# Designing a minibinder against a Bacteroidota N-acetyltransferase

The target is an N-acetyltransferase from Bacteroidota, possibly a single domain of a larger protein. Its site combines a helical face, running from Pro48 to Leu59, with nearby strands and loops that include Glu96, His134 and the segment from His159 to Leu165.

Target sequence: MIKFIETERLVLYPCTQQMAEAAIQGNKALAKLLQVNVPQVWTEFGAPAFTFTLEKMRLFPDEFGWLTYLPVYKPDNMLVGSCGYTGKPDAGGMVEIGYEVAPHYRNRGIATEIASALIAHAFEFNEVLIVQAHTLAEKNASGKVLQNCGMILTDEIMHPQDGKLWLWKLHRNQYNK

Starting binder: MRRSRPRDWSYEEREEFVDELADDPGLSPDEVVRRFARAVAGPLSGWTEFRLIRRILRRFRER

The predicted pose of the binder on its target:
Amino acid sequence: MIKFIETERLVLYPCTQQMAEAAIQGNKALAKLLQVNVPQVWTEFGAPAFTFTLEKMRLFPDEFGWLTYLPVYKPDNMLVGSCGYTGKPDAGGMVEIGYEVAPHYRNRGIATEIASALIAHAFEFNEVLIVQAHTLAEKNASGKVLQNCGMILTDEIMHPQDGKLWLWKLHRNQYNK
Amino acid sequence: MRRSRPRDWSYEEREEFVDELADDPGLSPDEVVRRFARAVAGPLSGWTEFRLIRRILRRFRER
Repeated sequence: MIKFIETERLVLYPCTQQMAEAAIQGNKALAKLLQVNVPQVWTEFGAPAFTFTLEKMRLFPDEFGWLTYLPVYKPDNMLVGSCGYTGKPDAGGMVEIGYEVAPHYRNRGIATEIASALIAHAFEFNEVLIVQAHTLAEKNASGKVLQNCGMILTDEIMHPQDGKLWLWKLHRNQYNK
Repeated sequence: MRRSRPRDWSYEEREEFVDELADDPGLSPDEVVRRFARAVAGPLSGWTEFRLIRRILRRFRER
């Protein structure tokens, strides 16, 4: 069953294989498939990220709903970014979220609305115990979004190639309180 | 020397694999991404996935 996530201003569509194929083809193909407006710039990752997503879907069909979502801003009928999870819950009940918002739609609380919706949706599944996210190890808009959603900075991670990252977590018992 | 199974690879081993694929003149960026996705079974953190895909893109711009 395909389940989209609806908020006050957004609909988050779980990316299907057809949607990933359309995104790889280009903005016009995606707009036609989704019946929405697609801005020239809405994703930093481009077609290669959807190639990766498509291959994961083909290899792991049980991960559907636990990968990319396409957020549509209802008032403008406009695709406003990409978001979602990086896989189904692991053995410890952890999922990771990510999100990006198209430049013209930033600073409107959309990223917080997306992140909050992804967190709430994940916790509808009893096997999910922890939601986590990574940001660069600096104060930035992404970290502020996560704080506003109630996530807690728990760790600093050093990658030889990527530099310092911050790990944010929200446990189910903290969410349910 | 890489471990026997890609799912057990460190980040550095995955990065090395991506670099080897990107150095192959017969592979397109899409094919490198597809081979990377197939080799890395199971979930990756969004940051790891993001980092390695951007590395692929950078390598092809430098060709």

All structures and outcomes here come from computational prediction of the interface, not from measurement. Each variant is built on the running best and compared with it. Substitutions always refer to the 63-residue binder.

## p.Glu15Arg and p.Thr48Glu

These substitutions fall in the binder's first and third helices. The starting design cannot be placed reliably on the target, so neither old residue has a known partner.

Predicted affinity rises, and this variant becomes the running best. Arg15 hydrogen-bonds to target Gln161 and forms a salt bridge with Asp162, while Glu48 finds no steady partner. Reversing the charge beside an acidic loop plausibly helps, though the substitutions are not tested separately.

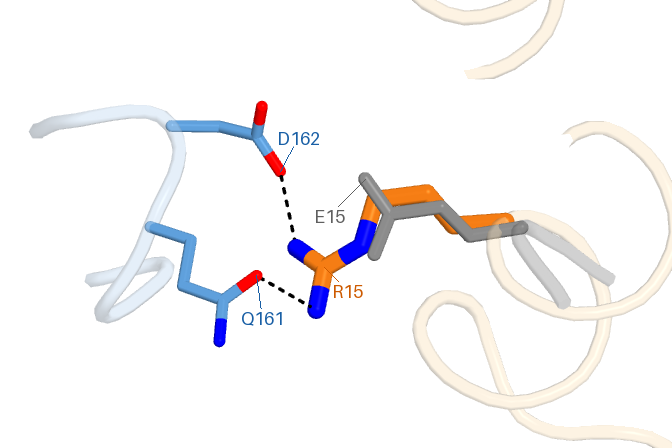
The p.Glu15Arg substitution beside target Gln161 and Asp162, with the old side chain gray, the new one orange and target residues blue. Dashes in these pictures mark polar contacts in a single prediction; the discussion ignores those that don't recur across predictions.

## p.Arg38Ile and p.Arg51Lys

Binder Arg38, in the second helix, pairs with target Glu55 and lies against Leu59. Arg51, in the third, touches Leu165 and hydrogen-bonds to the backbone of Asp162.

The modelled interaction gets weaker, and both arginines stay. Ile38 reaches only Leu59, while Lys51 trades the backbone bond for a salt bridge with Asp162. The lost Glu55 pairing and lost backbone bond may both matter.

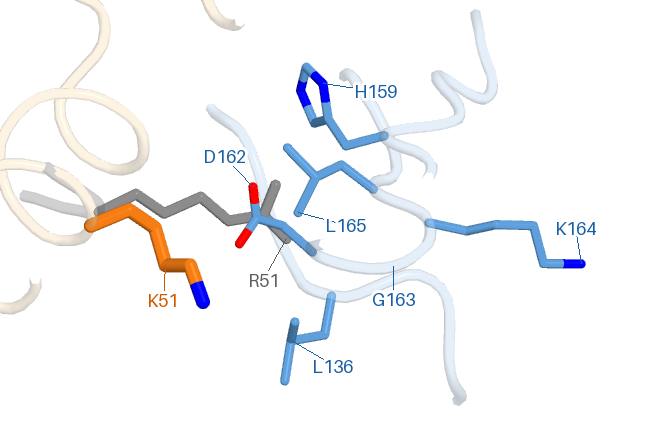
The p.Arg51Lys substitution near target Asp162 and Leu165.

## p.Arg38Thr and p.Ile53Phe

Binder Arg38 changes again, together with third-helix Ile53, which rests against target Pro48, Ala49 and Phe52.

Predicted affinity falls, so the pair is dropped. Phe53 keeps the same partners, but short, neutral Thr38 only grazes Leu59. The Glu55 salt bridge is again a plausible loss, although hydrogen bonds to target Thr86 and His134 also disappear.

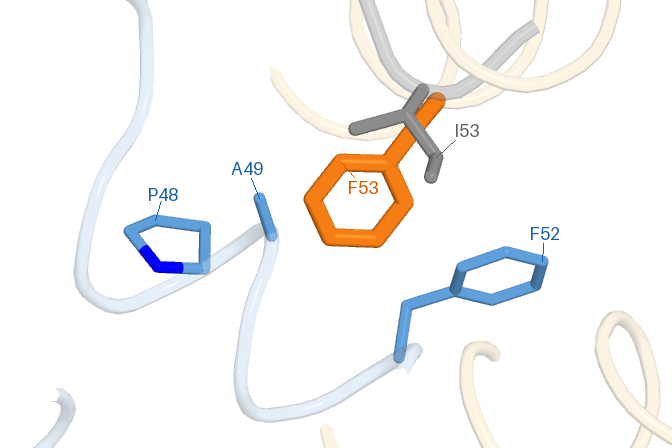
The p.Ile53Phe substitution against target Pro48, Ala49 and Phe52.

## p.Pro29Glu and p.Leu57Met

Binder Pro29, in the second helix, has no steady partner. Leu57, in the third, touches target Pro48.

The pair is computed to be favorable and is carried forward. Met57 reaches both Phe45 and Pro48, and Glu29 and binder Val33 also meet Pro48, the former only lightly. Flexible methionine may cover this nonpolar patch more fully.

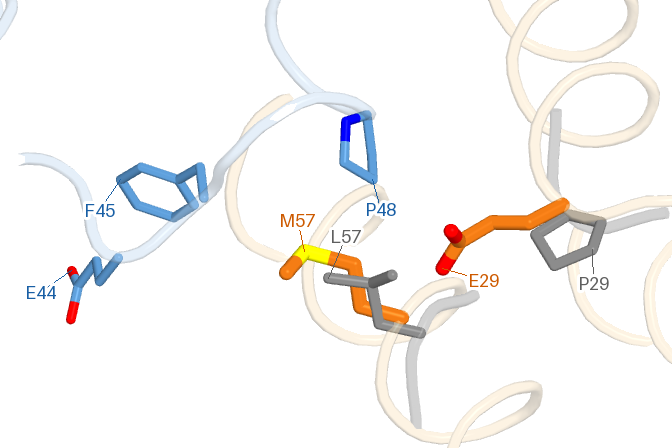
The p.Leu57Met and p.Pro29Glu substitutions near target Phe45 and Pro48.

## p.Arg15Lys and p.Ala41Val

Binder Arg15 pairs with target Asp162, and Ala41, in a loop, touches Phe60.

Predicted affinity is essentially unchanged, and the running best stands. Lys15 preserves the salt bridge, suggesting that either positive side chain can serve. Val41 loses Phe60 at no evident cost.

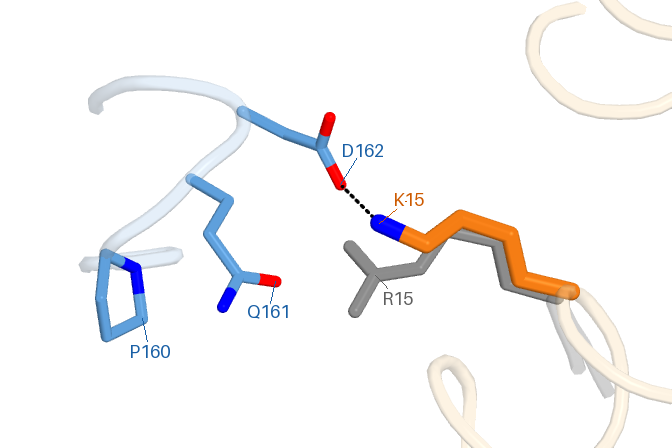
The p.Arg15Lys substitution beside target Pro160, Gln161 and Asp162.

## p.Arg34Ser and p.Arg38Tyr

Both second-helix arginines of the binder contact target Glu55, and Arg38 also reaches Leu59.

The modelled interaction gets far weaker, and the variant is discarded. No reliable placement remains. Removing both positive charges beside Glu55 is a likely cause.

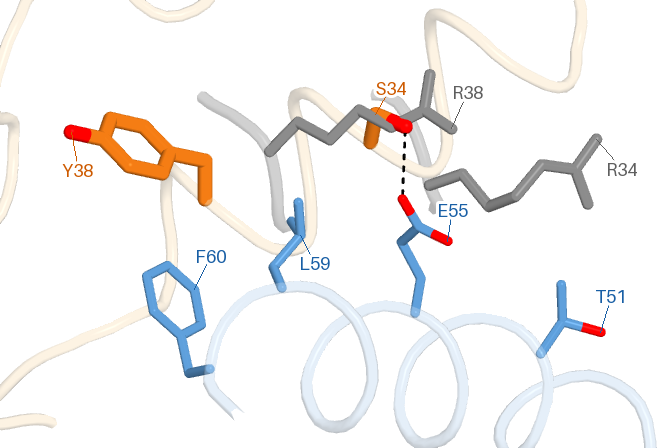
The p.Arg38Tyr and p.Arg34Ser substitutions near target Glu55 and Leu59.

## p.Glu49Lys and p.Met57Pro

In the binder's third helix, Glu49 lies against target Phe52, and Met57 covers Phe45 and Pro48.

Predicted affinity falls sharply, and neither substitution is kept. The binding mode becomes uncertain. Proline may distort the helix, and Lys49 may be repelled by nearby target Lys56.

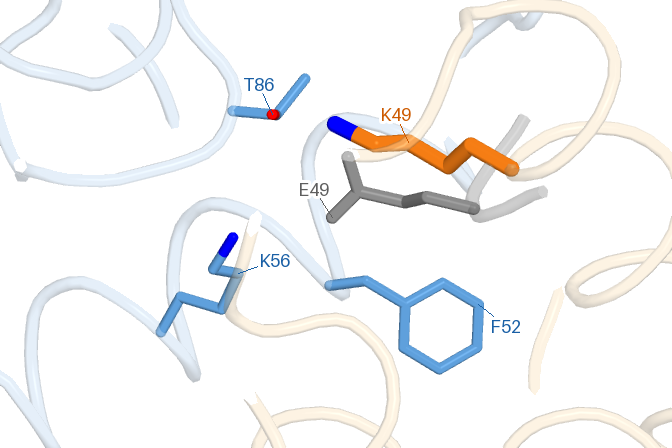
The p.Glu49Lys substitution near target Phe52 and Lys56.

## p.Ser45Asn and p.Trp47Tyr

Binder loop residue Ser45 brushes target Glu96 and His134. Trp47, in the third helix, sits against His134, Leu136 and Leu165.

The pair is computed to be about neutral and is not adopted. Asn45 grazes Thr86, while Tyr47 keeps His134 and Leu165 and makes a backbone hydrogen bond to Glu96. A smaller aromatic ring appears to be tolerated.

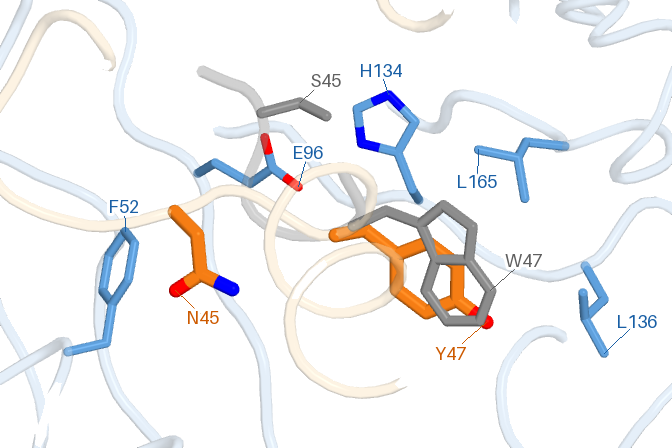
The p.Trp47Tyr and p.Ser45Asn substitutions near target Glu96, His134 and Leu165.

## p.Pro43Ser and p.Phe50Asn

Binder Pro43 is a loop residue without a steady partner, and third-helix Phe50 touches target Phe45.

The modelled interaction gets stronger, giving a new running best. Asn50 still meets Phe45, and Ser43 stays unengaged. Elsewhere, binder Asp30 gains a hydrogen bond to Thr51, while contacts with Leu59 and Phe60 lapse. The local contacts do not explain the gain.

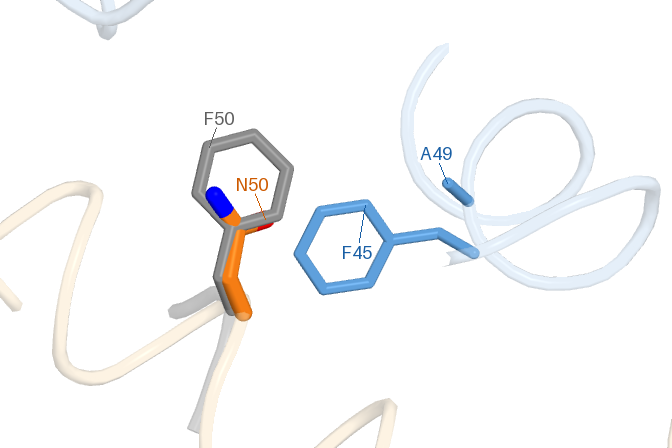
The p.Phe50Asn substitution beside target Phe45 and Ala49.

## p.Asp30Thr and p.Ala41Val

Binder Asp30, in the second helix, hydrogen-bonds to target Thr51, and Ala41 now touches Lys56.

Predicted affinity falls, leaving the running best in place. Thr30 loses the bond, Val41 shifts to Phe60, and binder Arg34 approaches the like-charged target Arg58. Since Val41 appeared in a neutral variant earlier, losing Asp30 is the likelier cause.

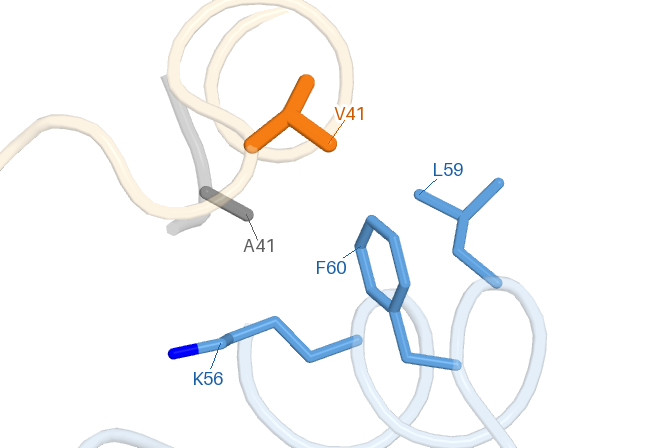
The p.Ala41Val substitution near target Lys56, Leu59 and Phe60.

## p.Glu29Ala and p.Arg54Ala

Binder Glu29 touches target Pro48. Third-helix Arg54 pairs with Glu44 and lies along Phe45.

This combination is computed to be strongly unfavorable and is rejected. Neither alanine holds a contact, and binder Glu48 loses a hydrogen bond to His159. Arg54, supplying both charge and packing, is plausibly the greater loss.

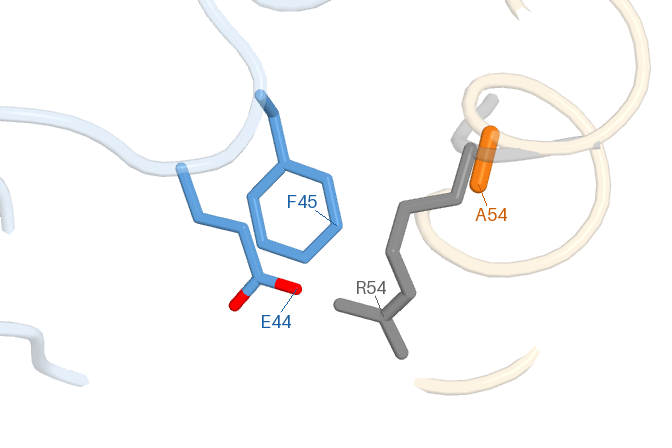
The p.Arg54Ala substitution beside target Glu44 and Phe45.

## p.Arg51Tyr and p.Ile53Gly

Binder Arg51 engages both the backbone and the charge of target Asp162. Ile53 covers Pro48, Ala49 and Phe52.

Predicted affinity drops steeply, and both original residues stay. Tyr51 hydrogen-bonds to Asp162 but cannot form a salt bridge. Gly53 leaves the nonpolar patch, and may also loosen the helix, as binder Asn50 loses Phe45.

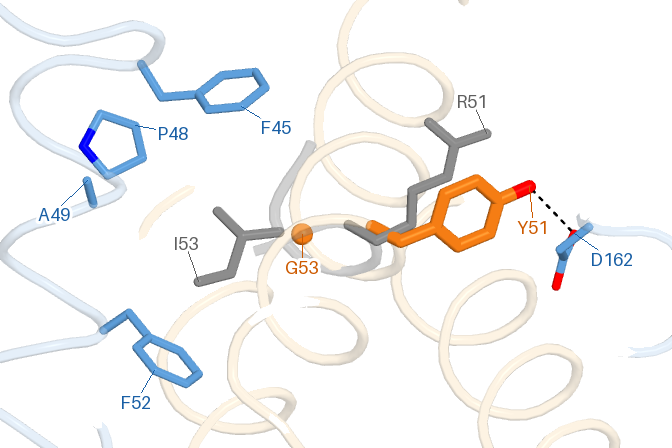
The p.Arg51Tyr and p.Ile53Gly substitutions with target Pro48, Ala49, Phe52 and Asp162.

## p.Ser45His and p.Glu48His

Binder Ser45 lightly touches target Glu96 and His134, while Glu48 hydrogen-bonds to His159.

The modelled interaction gets weaker, and the histidines are set aside. His48 keeps the bond and adds contact with His134 and Leu165, but His45 only grazes Thr86. Binder Gly46 loses its backbone bond to Glu96, so a displaced loop may outweigh the added packing.

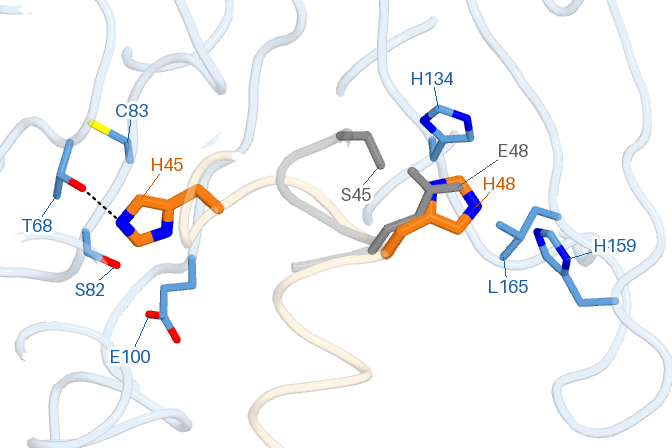
The p.Ser45His and p.Glu48His substitutions near target His134, His159 and Leu165, with the old binder laid onto the new pose.

## p.Glu29Leu and p.Arg34Tyr

Binder Glu29 rests against target Pro48, and Arg34 now only skims Thr51 and Glu55.

Predicted affinity falls by a wide margin, so neither is retained. Leu29 has no steady partner, and Tyr34 just reaches Glu55. Binder Asp30 and Arg38 lose their bonds to Thr51 and Glu55, suggesting that the second helix sits differently.

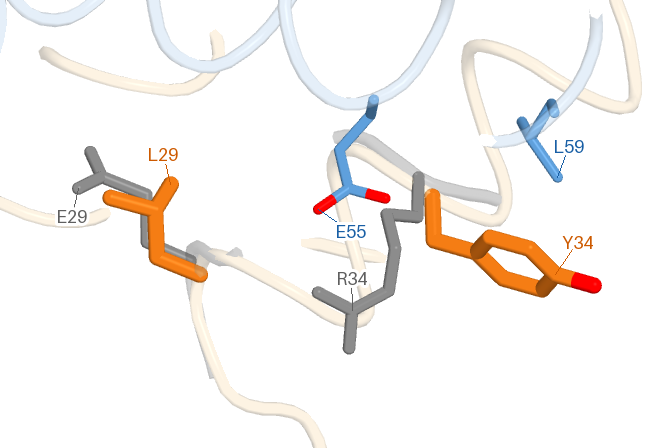
The p.Arg34Tyr and p.Glu29Leu substitutions with target Glu55 and Leu59, the old binder laid onto the new pose.

## p.Ala37Gln and p.Glu48Lys

Binder Ala37, in the second helix, fits against target Phe52 and Glu55. Glu48 bonds to His159.

The result is computed to be highly unfavorable, and the running best holds. The complex can no longer be modelled with confidence. Glutamine may crowd a tight spot, and lysine cannot accept a hydrogen bond as glutamate does.

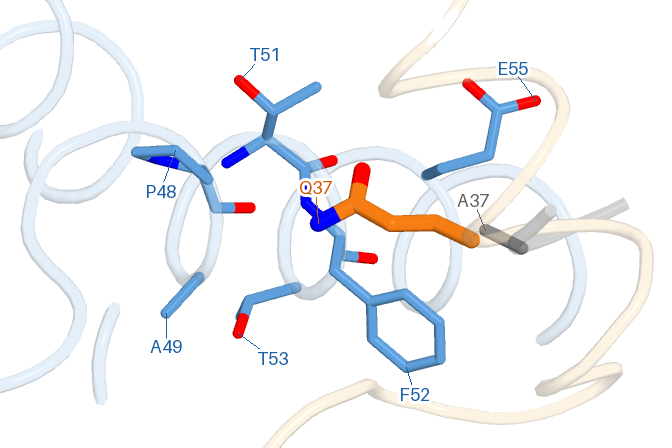
The p.Ala37Gln substitution near target Phe52 and Glu55, with the variant laid onto the earlier design's pose.

## p.Glu29Ile and p.Met57His

Binder Glu29 and Met57 both touch target Pro48, and Met57 also reaches Phe45.

The modelled interaction gets much weaker, and the pair is abandoned. Ile29 makes no steady contact, His57 keeps only Pro48, and binder Asp30 and Val33 lose their partners. A polar, rigid ring may suit this patch poorly.

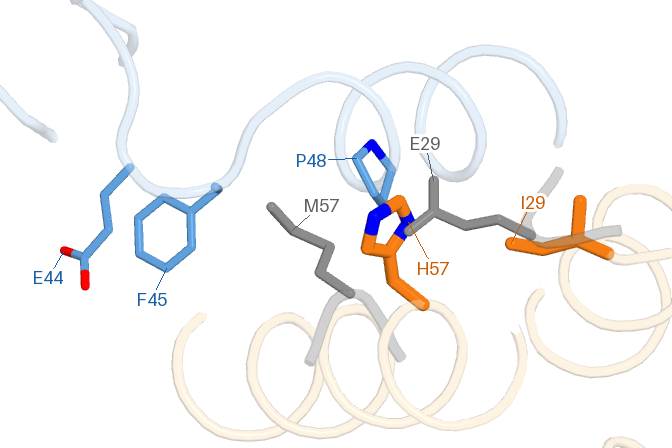
The p.Met57His and p.Glu29Ile substitutions near target Phe45 and Pro48.

## p.Arg14Leu and p.Trp47Tyr

Binder Arg14, in the first helix, has no steady partner. Trp47 lies against target His134, Leu136 and Leu165, with its backbone bonded to Glu96.

Predicted affinity rises, and both substitutions enter the running best. Leu14 remains unengaged. Tyr47 loses the backbone bond but adds Thr135, while binder Ser45 settles against His134, Val40 against Phe52 and Arg38 against Leu59. Closer seating may explain the gain, but tyrosine was neutral alongside Asn45 and cannot take sole credit.

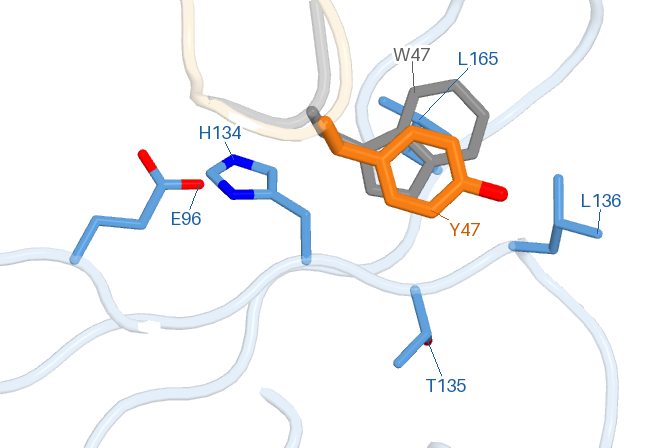
The p.Trp47Tyr substitution among target His134, Thr135, Leu136 and Leu165.

## p.Glu29Ile and p.Glu48Gln

Binder Glu29 grazes target Pro48, and Glu48 hydrogen-bonds to His159.

The pair is computed to be unfavorable and is not kept. Both contacts survive, so they do not explain the decline. The loss of negative charge may contribute.

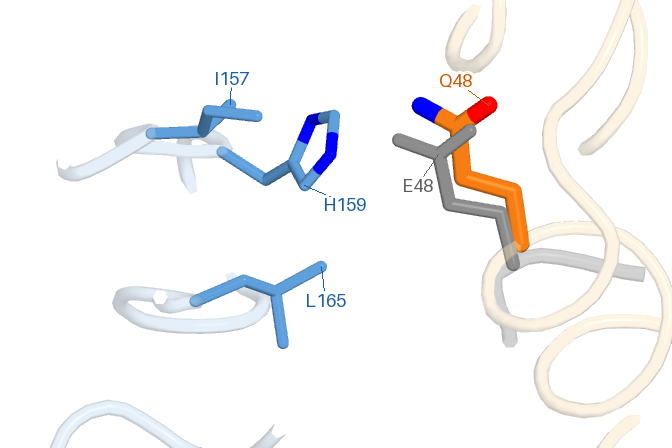
The p.Glu48Gln substitution beside target His159 and Leu165.

## The resulting design

The best design overall carries p.Arg14Leu, p.Glu15Arg, p.Pro29Glu, p.Pro43Ser, p.Trp47Tyr, p.Thr48Glu, p.Phe50Asn and p.Leu57Met. Its interface is confidently modelled, and its predicted affinity is far above that of the start.

Final binder: MRRSRPRDWSYEELREFVDELADDPGLSEDEVVRRFARAVAGSLSGYEENRLIRRIMRRFRER

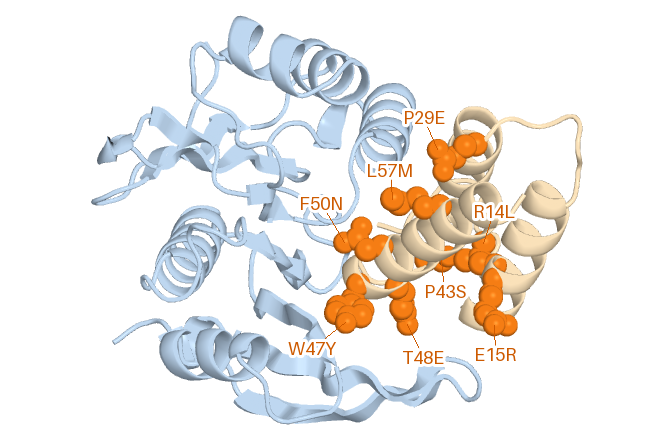
The final complex, with the target pale blue, the binder pale orange and side chains that differ from the start as orange spheres.

## What the predictions favor

The predictions favor nonpolar cover for target Phe45, Pro48 and Phe52, supplied by binder Val33, Phe36, a small Ala37, Val40, Ile53 and Met57. An aromatic residue at binder position 47 suits the surface formed by His134, Leu136 and Leu165.

Around these patches, they favor positive side chains facing the target's acids: binder Arg54 at Glu44, Arg34 and Arg38 at Glu55, and Arg51 with Arg15 or Lys15 at Asp162. Binder Glu48 accepts a hydrogen bond from target His159, Glu49 complements Lys56, and the Gly46 backbone meets Glu96. Glu29 also seems worth keeping, although its contacts are slight.

The changes to avoid are removing those charges, adding bulk at binder position 37, and putting proline or glycine within the third helix's contact face. Because every variant pairs substitutions, these preferences for individual positions remain inferences.